The target is a phospholipase/carboxylesterase/thioesterase domain-containing protein from Leeuwenhoekiella, and the binder is a 70-residue minibinder.

Target sequence: MMREEKTVSYTTTNTYQTLNTFTLKTEVIWMVCHGLGHLTKYFLNHFEKIDSEKHYIIAPQAPSKYYQDKRYKYVGASWLTRENTDIEIENVLNYLDQVYTSEIQPKLNSHIKFCVMGFSQGVSVASRWISRRAISCDFFIVHSGSIPEDIDKDTFKKTKGFLTYGKEDALLNNSRLKQQTSLAKELFDERLNILPFEGKHIVNEEILAEISKKL
Starting binder sequence: NDDEMQMLVMALFSAVLESAFEGDSREELIKEMKKLVDEHGFDYEENLDEFEDILEVHEENLEEFKELFN

This is the structural model for those sequences.
Amino acid sequence: MMREEKTVSYTTTNTYQTLNTFTLKTEVIWMVCHGLGHLTKYFLNHFEKIDSEKHYIIAPQAPSKYYQDKRYKYVGASWLTRENTDIEIENVLNYLDQVYTSEIQPKLNSHIKFCVMGFSQGVSVASRWISRRAISCDFFIVHSGSIPEDIDKDTFKKTKGFLTYGKEDALLNNSRLKQQTSLAKELFDERLNILPFEGKHIVNEEILAEISKKL
Amino acid sequence: NDDEMQMLVMALFSAVLESAFEGDSREELIKEMKKLVDEHGFDYEENLDEFEDILEVHEENLEEFKELFN
Repeated sequence: MMREEKTVSYTTTNTYQTLNTFTLKTEVIWMVCHGLGHLTKYFLNHFEKIDSEKHYIIAPQAPSKYYQDKRYKYVGASWLTRENTDIEIENVLNYLDQVYTSEIQPKLNSHIKFCVMGFSQGVSVASRWISRRAISCDFFIVHSGSIPEDIDKDTFKKTKGFLTYGKEDALLNNSRLKQQTSLAKELFDERLNILPFEGKHIVNEEILAEISKKL
Repeated sequence: NDDEMQMLVMALFSAVLESAFEGDSREELIKEMKKLVDEHGFDYEENLDEFEDILEVHEENLEEFKELFN
């Protein structure tokens, strides 16, 4: 008995959500990649303390949805699993390209800055997207997640980095924080801002609001 | 409301992840979950069956996530 896994390409549609209204007063556009088990419409709640007049926020939806309870009431999403990781990375990057080219890129100009942000699993997703697509972004917010070591460091040479994490975050132990801090210094050099906070593996809405004032 | 419950479900997964990485006992995890539930305006004991269902599913997902994270 022989089994074979084969591939086929097809067209699919995915959603994304926006927070605030894009106007002549908009100064920053954000693309924010949520963490494992999140959904865009609830993830965006963490950004409500950010000045809604200056900031226009785009949340791409992770494609793999699953139920988080036995009664099928709550849904979460994942960007990747251990299954077909290379294929799914490319699918995610292609999807992010479409969100960027349709919603973000036409709105960017010399007066509007581009901020990319990731939380947890979303950090590696955003990092790979910036690196493999050579995205020009003014800011990259690394929130409680890990930048892959195999990214193209040159793609970040003009980007201002924010490394933020909970001091009690068990997923970011001392060894991992040391490795990630070293990598962030290579990527951003003097453009790195390190912002630890009191807390665990959570989205810190206050730190996000604080960072938004520096953009 | 449903919006606040979804926010809580997201936060509970983070708590399950942290418990696994810290090597917490189940008692310690439940204590942290009760704290999160209260902070989000819900009562753990009044919704015991629902939170137990959420925990079980999160624990299943945790096993896969730990392999990827390491």

Every structure here was modelled, and every effect on binding was read from how a structure prediction model scored the interface; nothing was measured.

The first mutant carried two changes on the binder's helix 3, Glu56→Leu and Glu64→Asp, and its predicted binding was about level with the starting design, which stayed the running best. Glu56 had formed a salt bridge with the target's Lys70; Leu56 still touched Lys70 but without the charge pairing. Asp64 kept the salt bridge to the target's Arg82, as expected of a shorter side chain with the same charge.

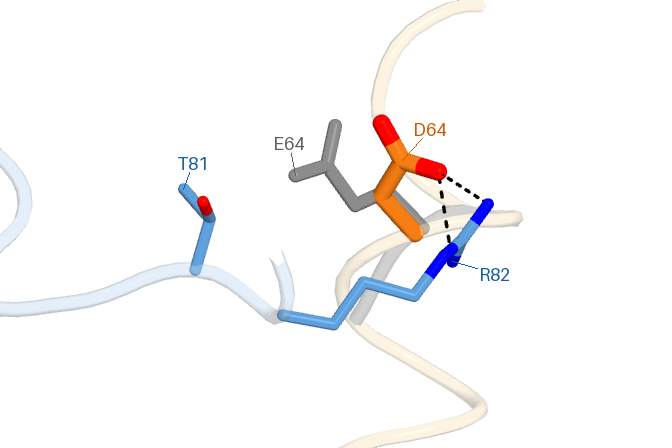
Glu64→Asp beside target residues Thr81 and Arg82, with the old side chain in gray, the new one in orange and the target in blue. Dashes in these pictures mark polar contacts in a single prediction; a bond that most other predictions lack is treated as absent in the text.

The next mutant joined Gln6→His on helix 1 with Leu68→Glu near the end of helix 3, and it was superior by the score, so both changes were carried forward. Gln6 had packed against the target's Tyr42 and Tyr74; His6 kept both contacts and added a hydrogen bond to Tyr42. Leu68 had rested on the target's Thr81, whereas Glu68 hydrogen-bonded to Gln121. Polar side chains may suit these polar partners better, though the two effects cannot be separated.

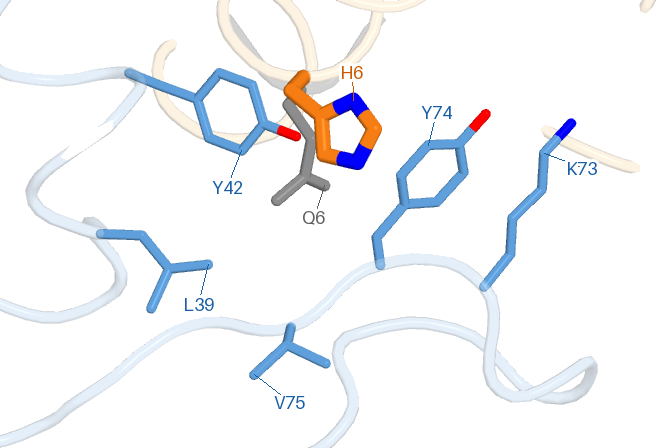
Gln6→His, with target residues Leu39, Tyr42, Lys73, Tyr74 and Val75.

Met5→His on helix 1 and Phe65→Gln on helix 3 came next, and together they brought a large predicted loss; the running best was unchanged. Met5 had packed on the target's Tyr74, and Phe65 on its Leu36 and Tyr66. The model could not place the mutant reliably, so its new contacts cannot be read. Both changes put a polar side chain where a greasy one had met largely nonpolar surface, which may be why the interface suffered.

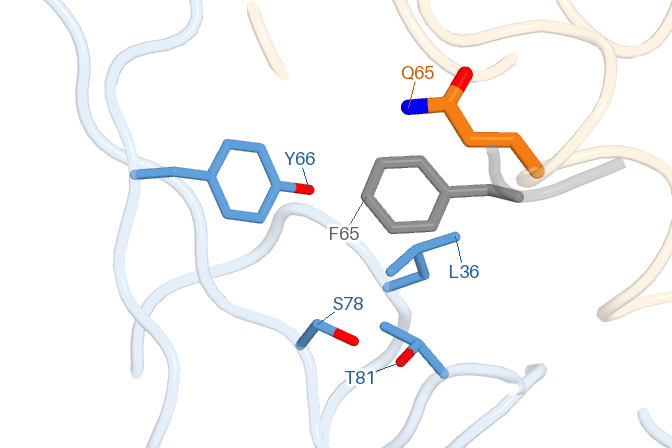
Phe65→Gln, with target residues Leu36, Tyr66, Ser78 and Thr81.

Two neighbors on helix 1 then changed together, Phe13→Ser and Ser14→Asp, and the mutant was predicted to strengthen binding; it became the running best. Phe13 had packed on the target's Leu36, while Ser13 hydrogen-bonded to that residue's backbone. Ser14 had hydrogen-bonded to the backbone of the target's His201; Asp14 instead hydrogen-bonded to His38 and packed on Phe119 and His201. An acidic side chain plausibly suits a site with two histidines, but the pair was not separated here.

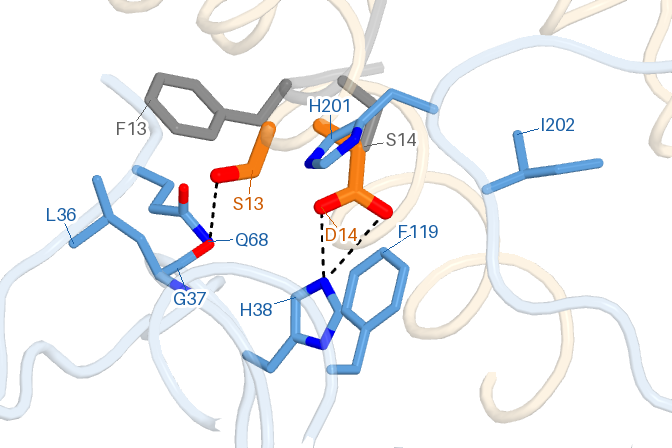
Phe13→Ser and Ser14→Asp, with target residues Leu36, Gly37, His38, Gln68, Phe119, His201 and Ile202.

Ser13→Tyr on helix 1 and Asp53→Tyr on helix 3 followed, and the mutant was far inferior by the score, leaving the running best in place. Tyr13 packed on the target's Gln68 and hydrogen-bonded to Asp69. Tyr53 still touched Lys70 and Arg71 but gave up Asp53's salt bridge to Arg71. Glu50 picked up a salt bridge to Arg71, yet contacts from Met5, Val9 and Met10 disappeared. Losing a negative charge beside two basic residues may have contributed.

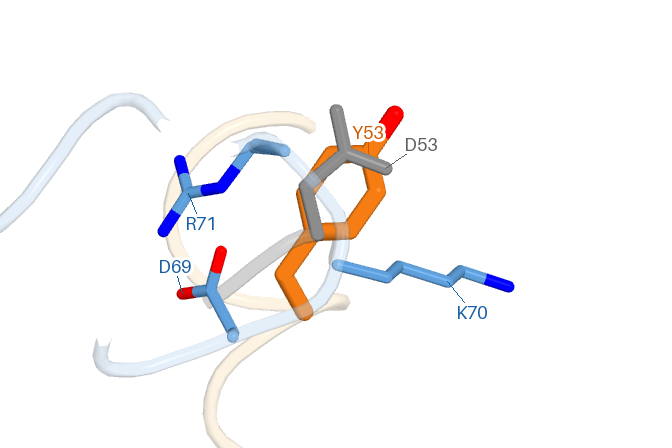
Asp53→Tyr, with target residues Asp69, Lys70 and Arg71.

In the next mutant, Asp3→Val on helix 1 was paired with Leu55→Phe on helix 3, and a predicted gain made it the running best, with both changes kept. Asp3 had hydrogen-bonded to the target's Asn45, whereas Val3 only grazed it. Position 55 had no steady contact with the target before or after. The listed contacts do not explain this improvement.

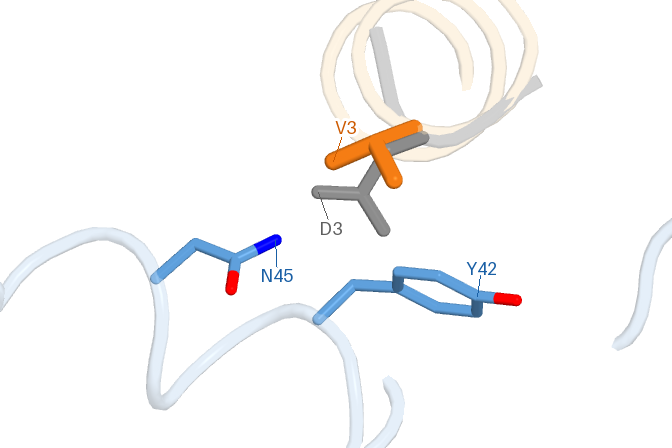
Asp3→Val, with target residues Tyr42 and Asn45.

His6→Gln, which restored the original residue, was then combined with Glu22→Lys, also on helix 1. Predicted binding was essentially unchanged, and the running best stood. Gln6 lost the hydrogen bond to the target's Tyr42 but still packed on Tyr42 and Tyr74. Lys22 still packed on Ala170, although its positive charge now lay near the target's Lys200. Neither difference appeared costly in this combination.

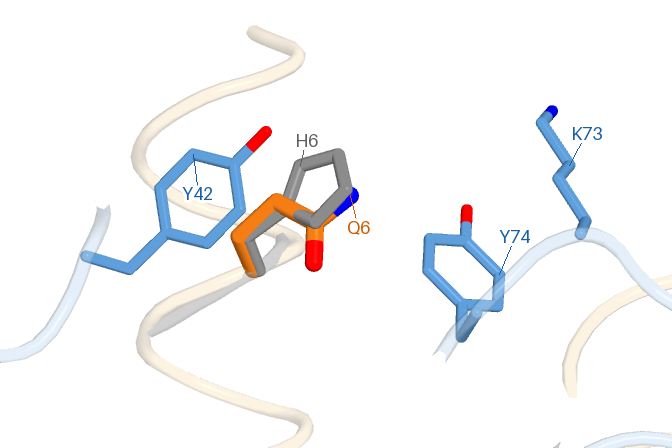
His6→Gln, with target residues Tyr42, Lys73 and Tyr74.

His6→Gln returned alongside Asp14→Ser, and this mutant was predicted to weaken binding, so the running best did not move. Gln6 again kept its packing without the hydrogen bond. Ser14 hydrogen-bonded to the backbone of the target's His201 but lost Asp14's bond to His38 and its contact with Phe119. Since His6→Gln had made little difference in the previous mutant, the loss of Asp14 is the likelier cause, though not a proven one.

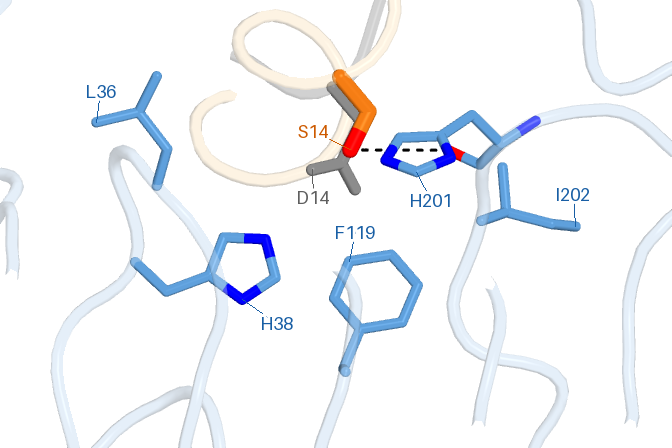
Asp14→Ser, with target residues Leu36, His38, Phe119, His201 and Ile202.

Ser13→Gln on helix 1 and Ile54→Asn on helix 3 made up the next mutant, which suffered a large predicted loss and was not adopted. In the running best, Ser13 packed on the target's Gly37 and hydrogen-bonded to Gln68, while Ile54 packed on Tyr74. The mutant's placement was too uncertain to show what replaced these contacts. Swapping greasy Ile54 for polar Asn may have weakened the contact with the Tyr74 ring.

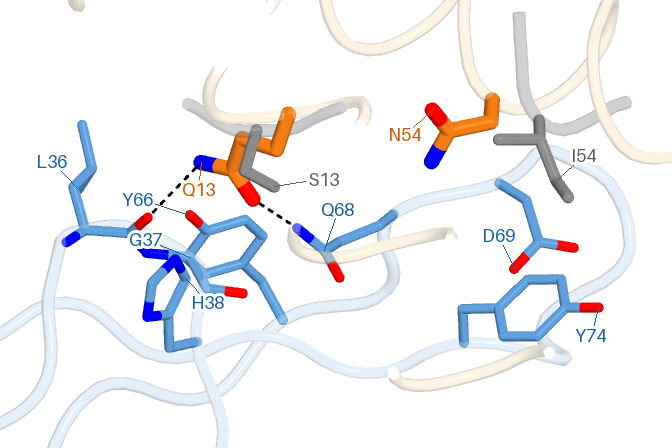
Ser13→Gln and Ile54→Asn, with target residues Leu36, Gly37, His38, Tyr66, Gln68, Asp69 and Tyr74.

On helix 1, His6→Gln was next joined by Met10→Glu, and the result was inferior by the score; the running best stayed. Met10 had packed on the target's His38, Tyr42 and Phe43. Glu10 kept only His38 and hydrogen-bonded to the backbone of Leu39, while Gln6 gained a hydrogen bond to the backbone of Val75. These new polar bonds evidently did not compensate, perhaps because charged Glu is a poor substitute for Met against aromatic rings.

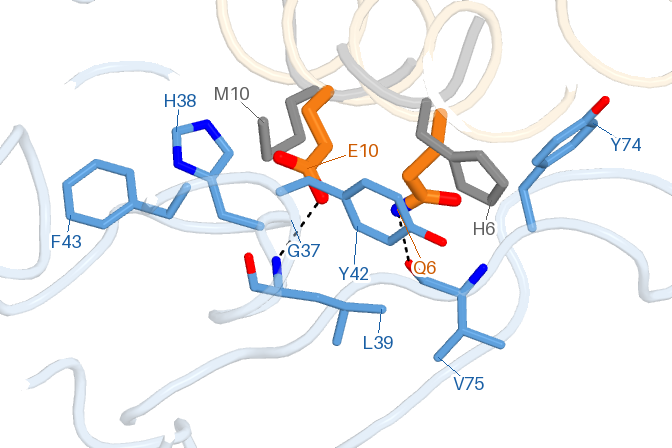
His6→Gln and Met10→Glu, with target residues Gly37, His38, Leu39, Tyr42, Phe43, Tyr74 and Val75.

Ser13→Tyr was tried again, this time with Glu56→Tyr on helix 3, and the mutant was predicted to bind far more weakly, so neither change was kept. Tyr13 packed on the target's Leu36 and Gly37 and hydrogen-bonded to Tyr66, and Tyr56 still packed on Lys70. Elsewhere, Asp53 lost its backbone hydrogen bond with Lys70 and its packing on Arg71. Tyr13 may simply have been too bulky for a place that held Ser.

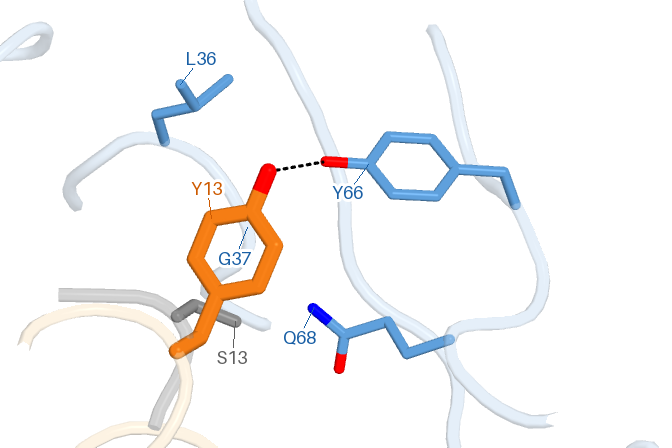
Ser13→Tyr, with target residues Leu36, Gly37, Tyr66 and Gln68.

Glu22→Asp on helix 1 and Glu56→Pro on helix 3 formed the next mutant, and the predicted loss was large; the running best held. Asp22 packed on the target's Ala170 just as Glu22 had. Pro56, however, scarcely met Lys70, and contacts from Val9 and Ser13 vanished as well. Proline fits poorly inside a helix, which may have disturbed the binder's shape.

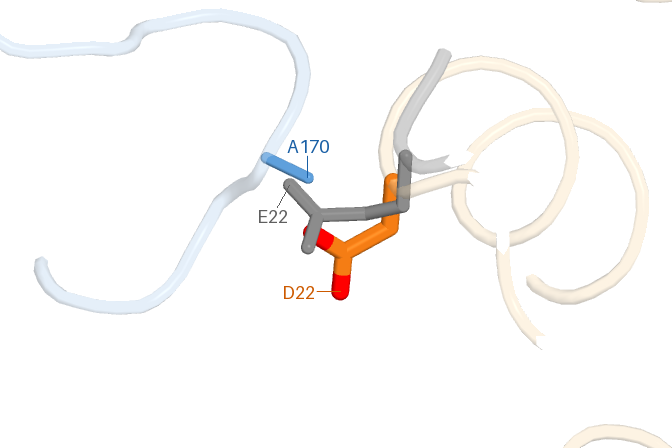
Glu22→Asp, with target residue Ala170.

Glu18→Phe on helix 1 and Glu50→Met on helix 3 then gave a mutant far inferior by the score, and the running best remained. Glu18 had hydrogen-bonded to the backbones of the target's Ala170 and His201 and packed on Lys200, despite sitting near like-charged Asp169. Glu50 had formed a salt bridge with Lys73 and a hydrogen bond to Tyr74. The new pose was not trustworthy, but neither Phe nor Met can supply a negative charge.

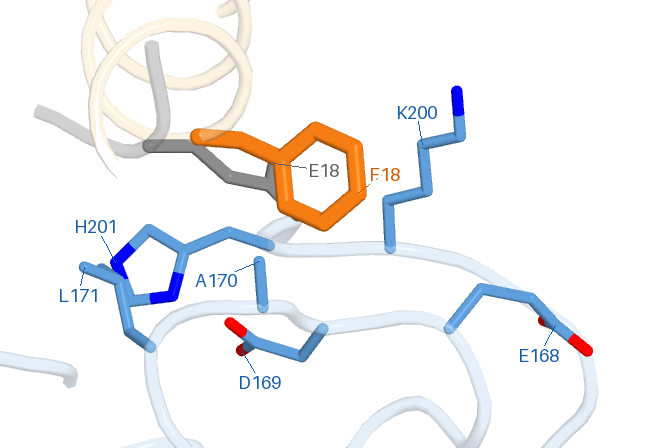
Glu18→Phe, with target residues Glu168, Asp169, Ala170, Leu171, Lys200 and His201.

Leu17→Tyr on helix 1 was coupled with Glu68→Lys on helix 3, and the mutant showed a predicted loss, leaving the running best as it was. Tyr17 kept Leu17's contact with the target's Leu36 and added Leu171. Glu68 had by then formed a salt bridge with Arg82, while Lys68 had no steady contact. Like charges repel, so Lys near Arg82 is a plausible culprit, but Tyr17 cannot be cleared.

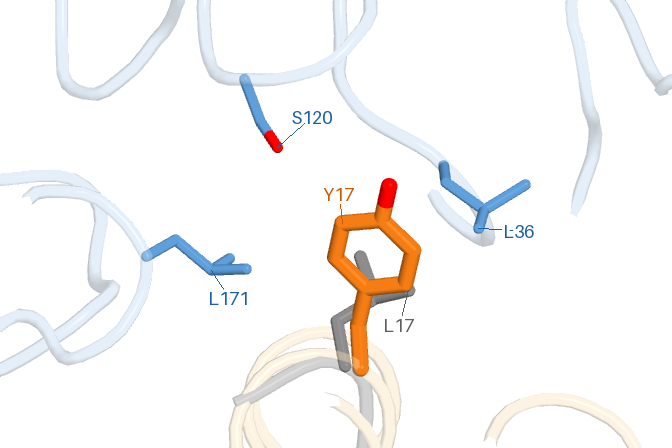
Leu17→Tyr, with target residues Leu36, Ser120 and Leu171.

Glu18→Ser on helix 1 and Val57→Lys on helix 3 were combined next, with a large predicted loss, and were not carried forward. Ser18 merely grazed the target's Ala170, Leu171 and His201, without Glu18's hydrogen bonds. Lys57 kept Val57's packing on Gln68 but not on Asp69 or Lys70. The shorter Ser18 may have reached too little of the target, and Lys57 brought positive charge toward a basic stretch.

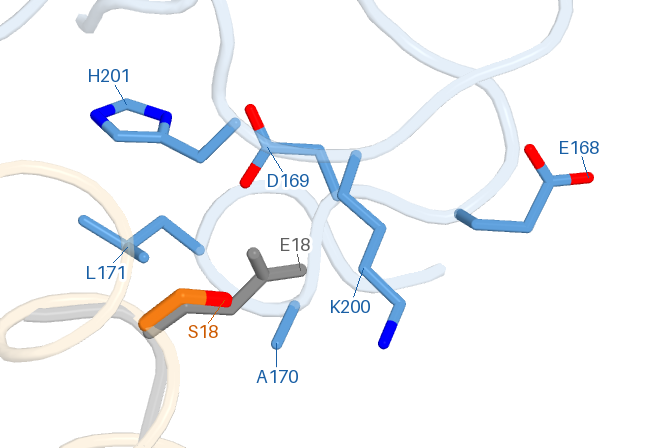
Glu18→Ser, with target residues Glu168, Asp169, Ala170, Leu171, Lys200 and His201.

Adjacent helix 3 positions changed in the next mutant, Asp53→Tyr and Ile54→Lys, which was predicted to weaken binding greatly; the running best stood. Tyr53 packed on the target's Gln68 and Asp69, losing Asp53's salt bridge to Arg71. Lys54 hydrogen-bonded to Gln68 but no longer packed on Tyr74. Glu52 gained a salt bridge to Lys70 as Glu50 lost its own to Lys73. Replacing an acid with a neutral residue and a greasy residue with a basic one probably suited this basic, aromatic patch poorly.

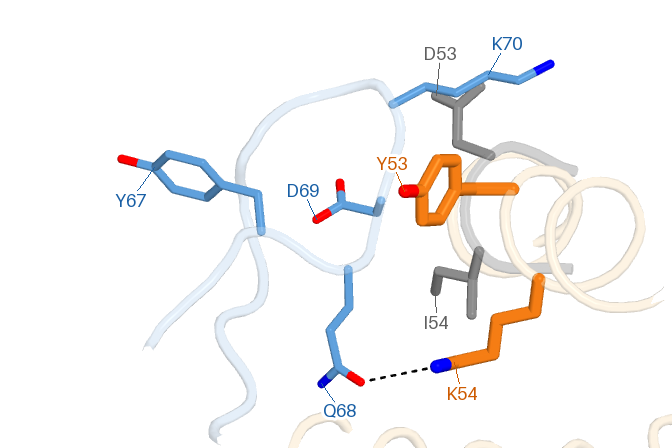
Asp53→Tyr and Ile54→Lys, with target residues Tyr67, Gln68, Asp69 and Lys70, and the old binder laid onto the new pose.

Val3→Ala on helix 1 and Val57→Glu on helix 3 came together in a mutant that was inferior by the score, so the running best persisted. Ala3 made only faint contact with the target's Tyr42 and Asn45. Glu57 stayed against Gln68 and Asp69 and gained a salt bridge to Lys70. The contacts do not account for the loss, and they show that an added salt bridge need not bring a predicted gain.

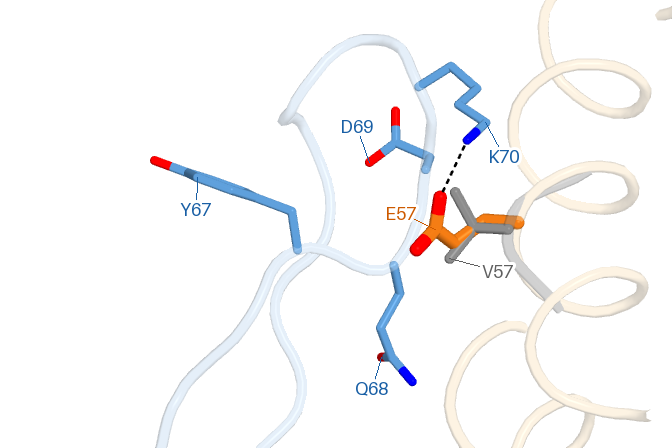
Val57→Glu, with target residues Tyr67, Gln68, Asp69 and Lys70.

His58→Met and Asn61→His, both on helix 3, produced a mutant with a predicted gain, and it became the running best. His58 had hardly met the target's Gln68, whereas Met58 packed on it. Asn61 had no steady contact, but His61 packed on Tyr66. The extra contact, including one between two aromatic rings, may have helped, though the changes were not tested apart.

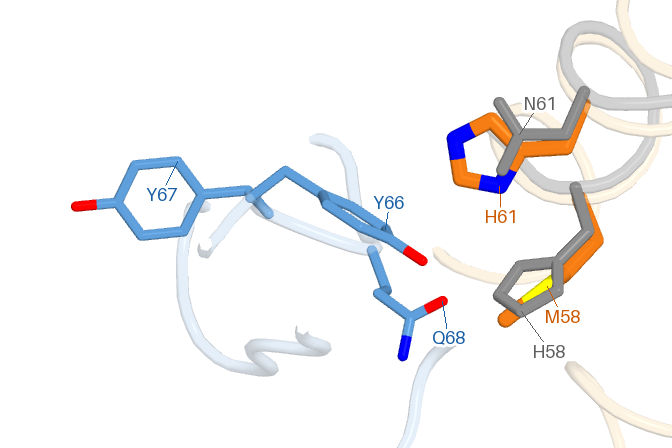
His58→Met and Asn61→His, with target residues Tyr66, Tyr67 and Gln68.

That mutant was the overall best, with a confident modelled interface and predicted binding far superior to the starting design. It carried Asp3→Val, Gln6→His, Phe13→Ser, Ser14→Asp, Leu55→Phe, His58→Met, Asn61→His and Leu68→Glu.

Final binder sequence: NDVEMHMLVMALSDAVLESAFEGDSREELIKEMKKLVDEHGFDYEENLDEFEDIFEVMEEHLEEFKEEFN

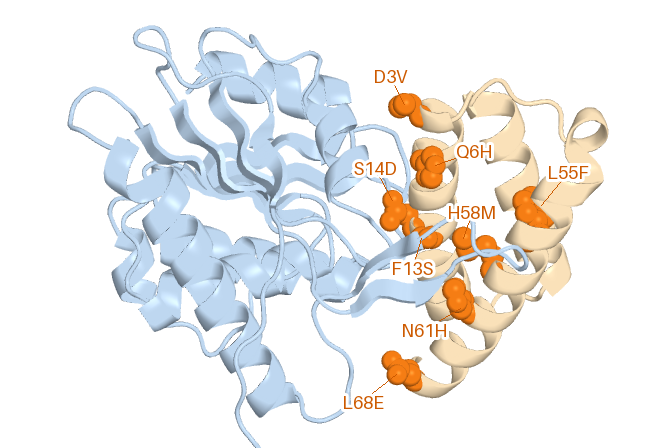
The whole final complex, with the target in pale blue, the binder in pale orange and the side chains that differ from the start as orange spheres.

For this target, the predictions favored a binder that lays helices 1 and 3 across the surface, with greasy and acidic side chains each in their own places. On helix 1, Met5 and Met10 met Tyr74 and the His38, Tyr42 and Phe43 cluster, and polar replacements there appeared only in weaker mutants. Position 6 accepted Gln or His. Position 13 favored small Ser, since Tyr fared badly with two different partners and Gln with one. Asp14, near His38 and His201, looked better than Ser. Glu18 was best left alone, as both Phe and Ser came with large losses.

On helix 3, the basic stretch formed by Lys70, Arg71 and Lys73 favored acids at positions 50 and 53, while Ile54 and Phe65 supplied greasy contact. Position 56 tolerated Leu, but Tyr and Pro appeared only in much weaker mutants. Val57 was preferred to Lys or Glu, Met58 and His61 added useful packing, and an acid at position 68 suited nearby Arg82.

The predictions therefore advise against bulk at position 13, polar residues in the greasy contacts, lost acids beside basic residues and proline within helix 3. Because changes were always made in pairs, these lessons about single positions remain tentative.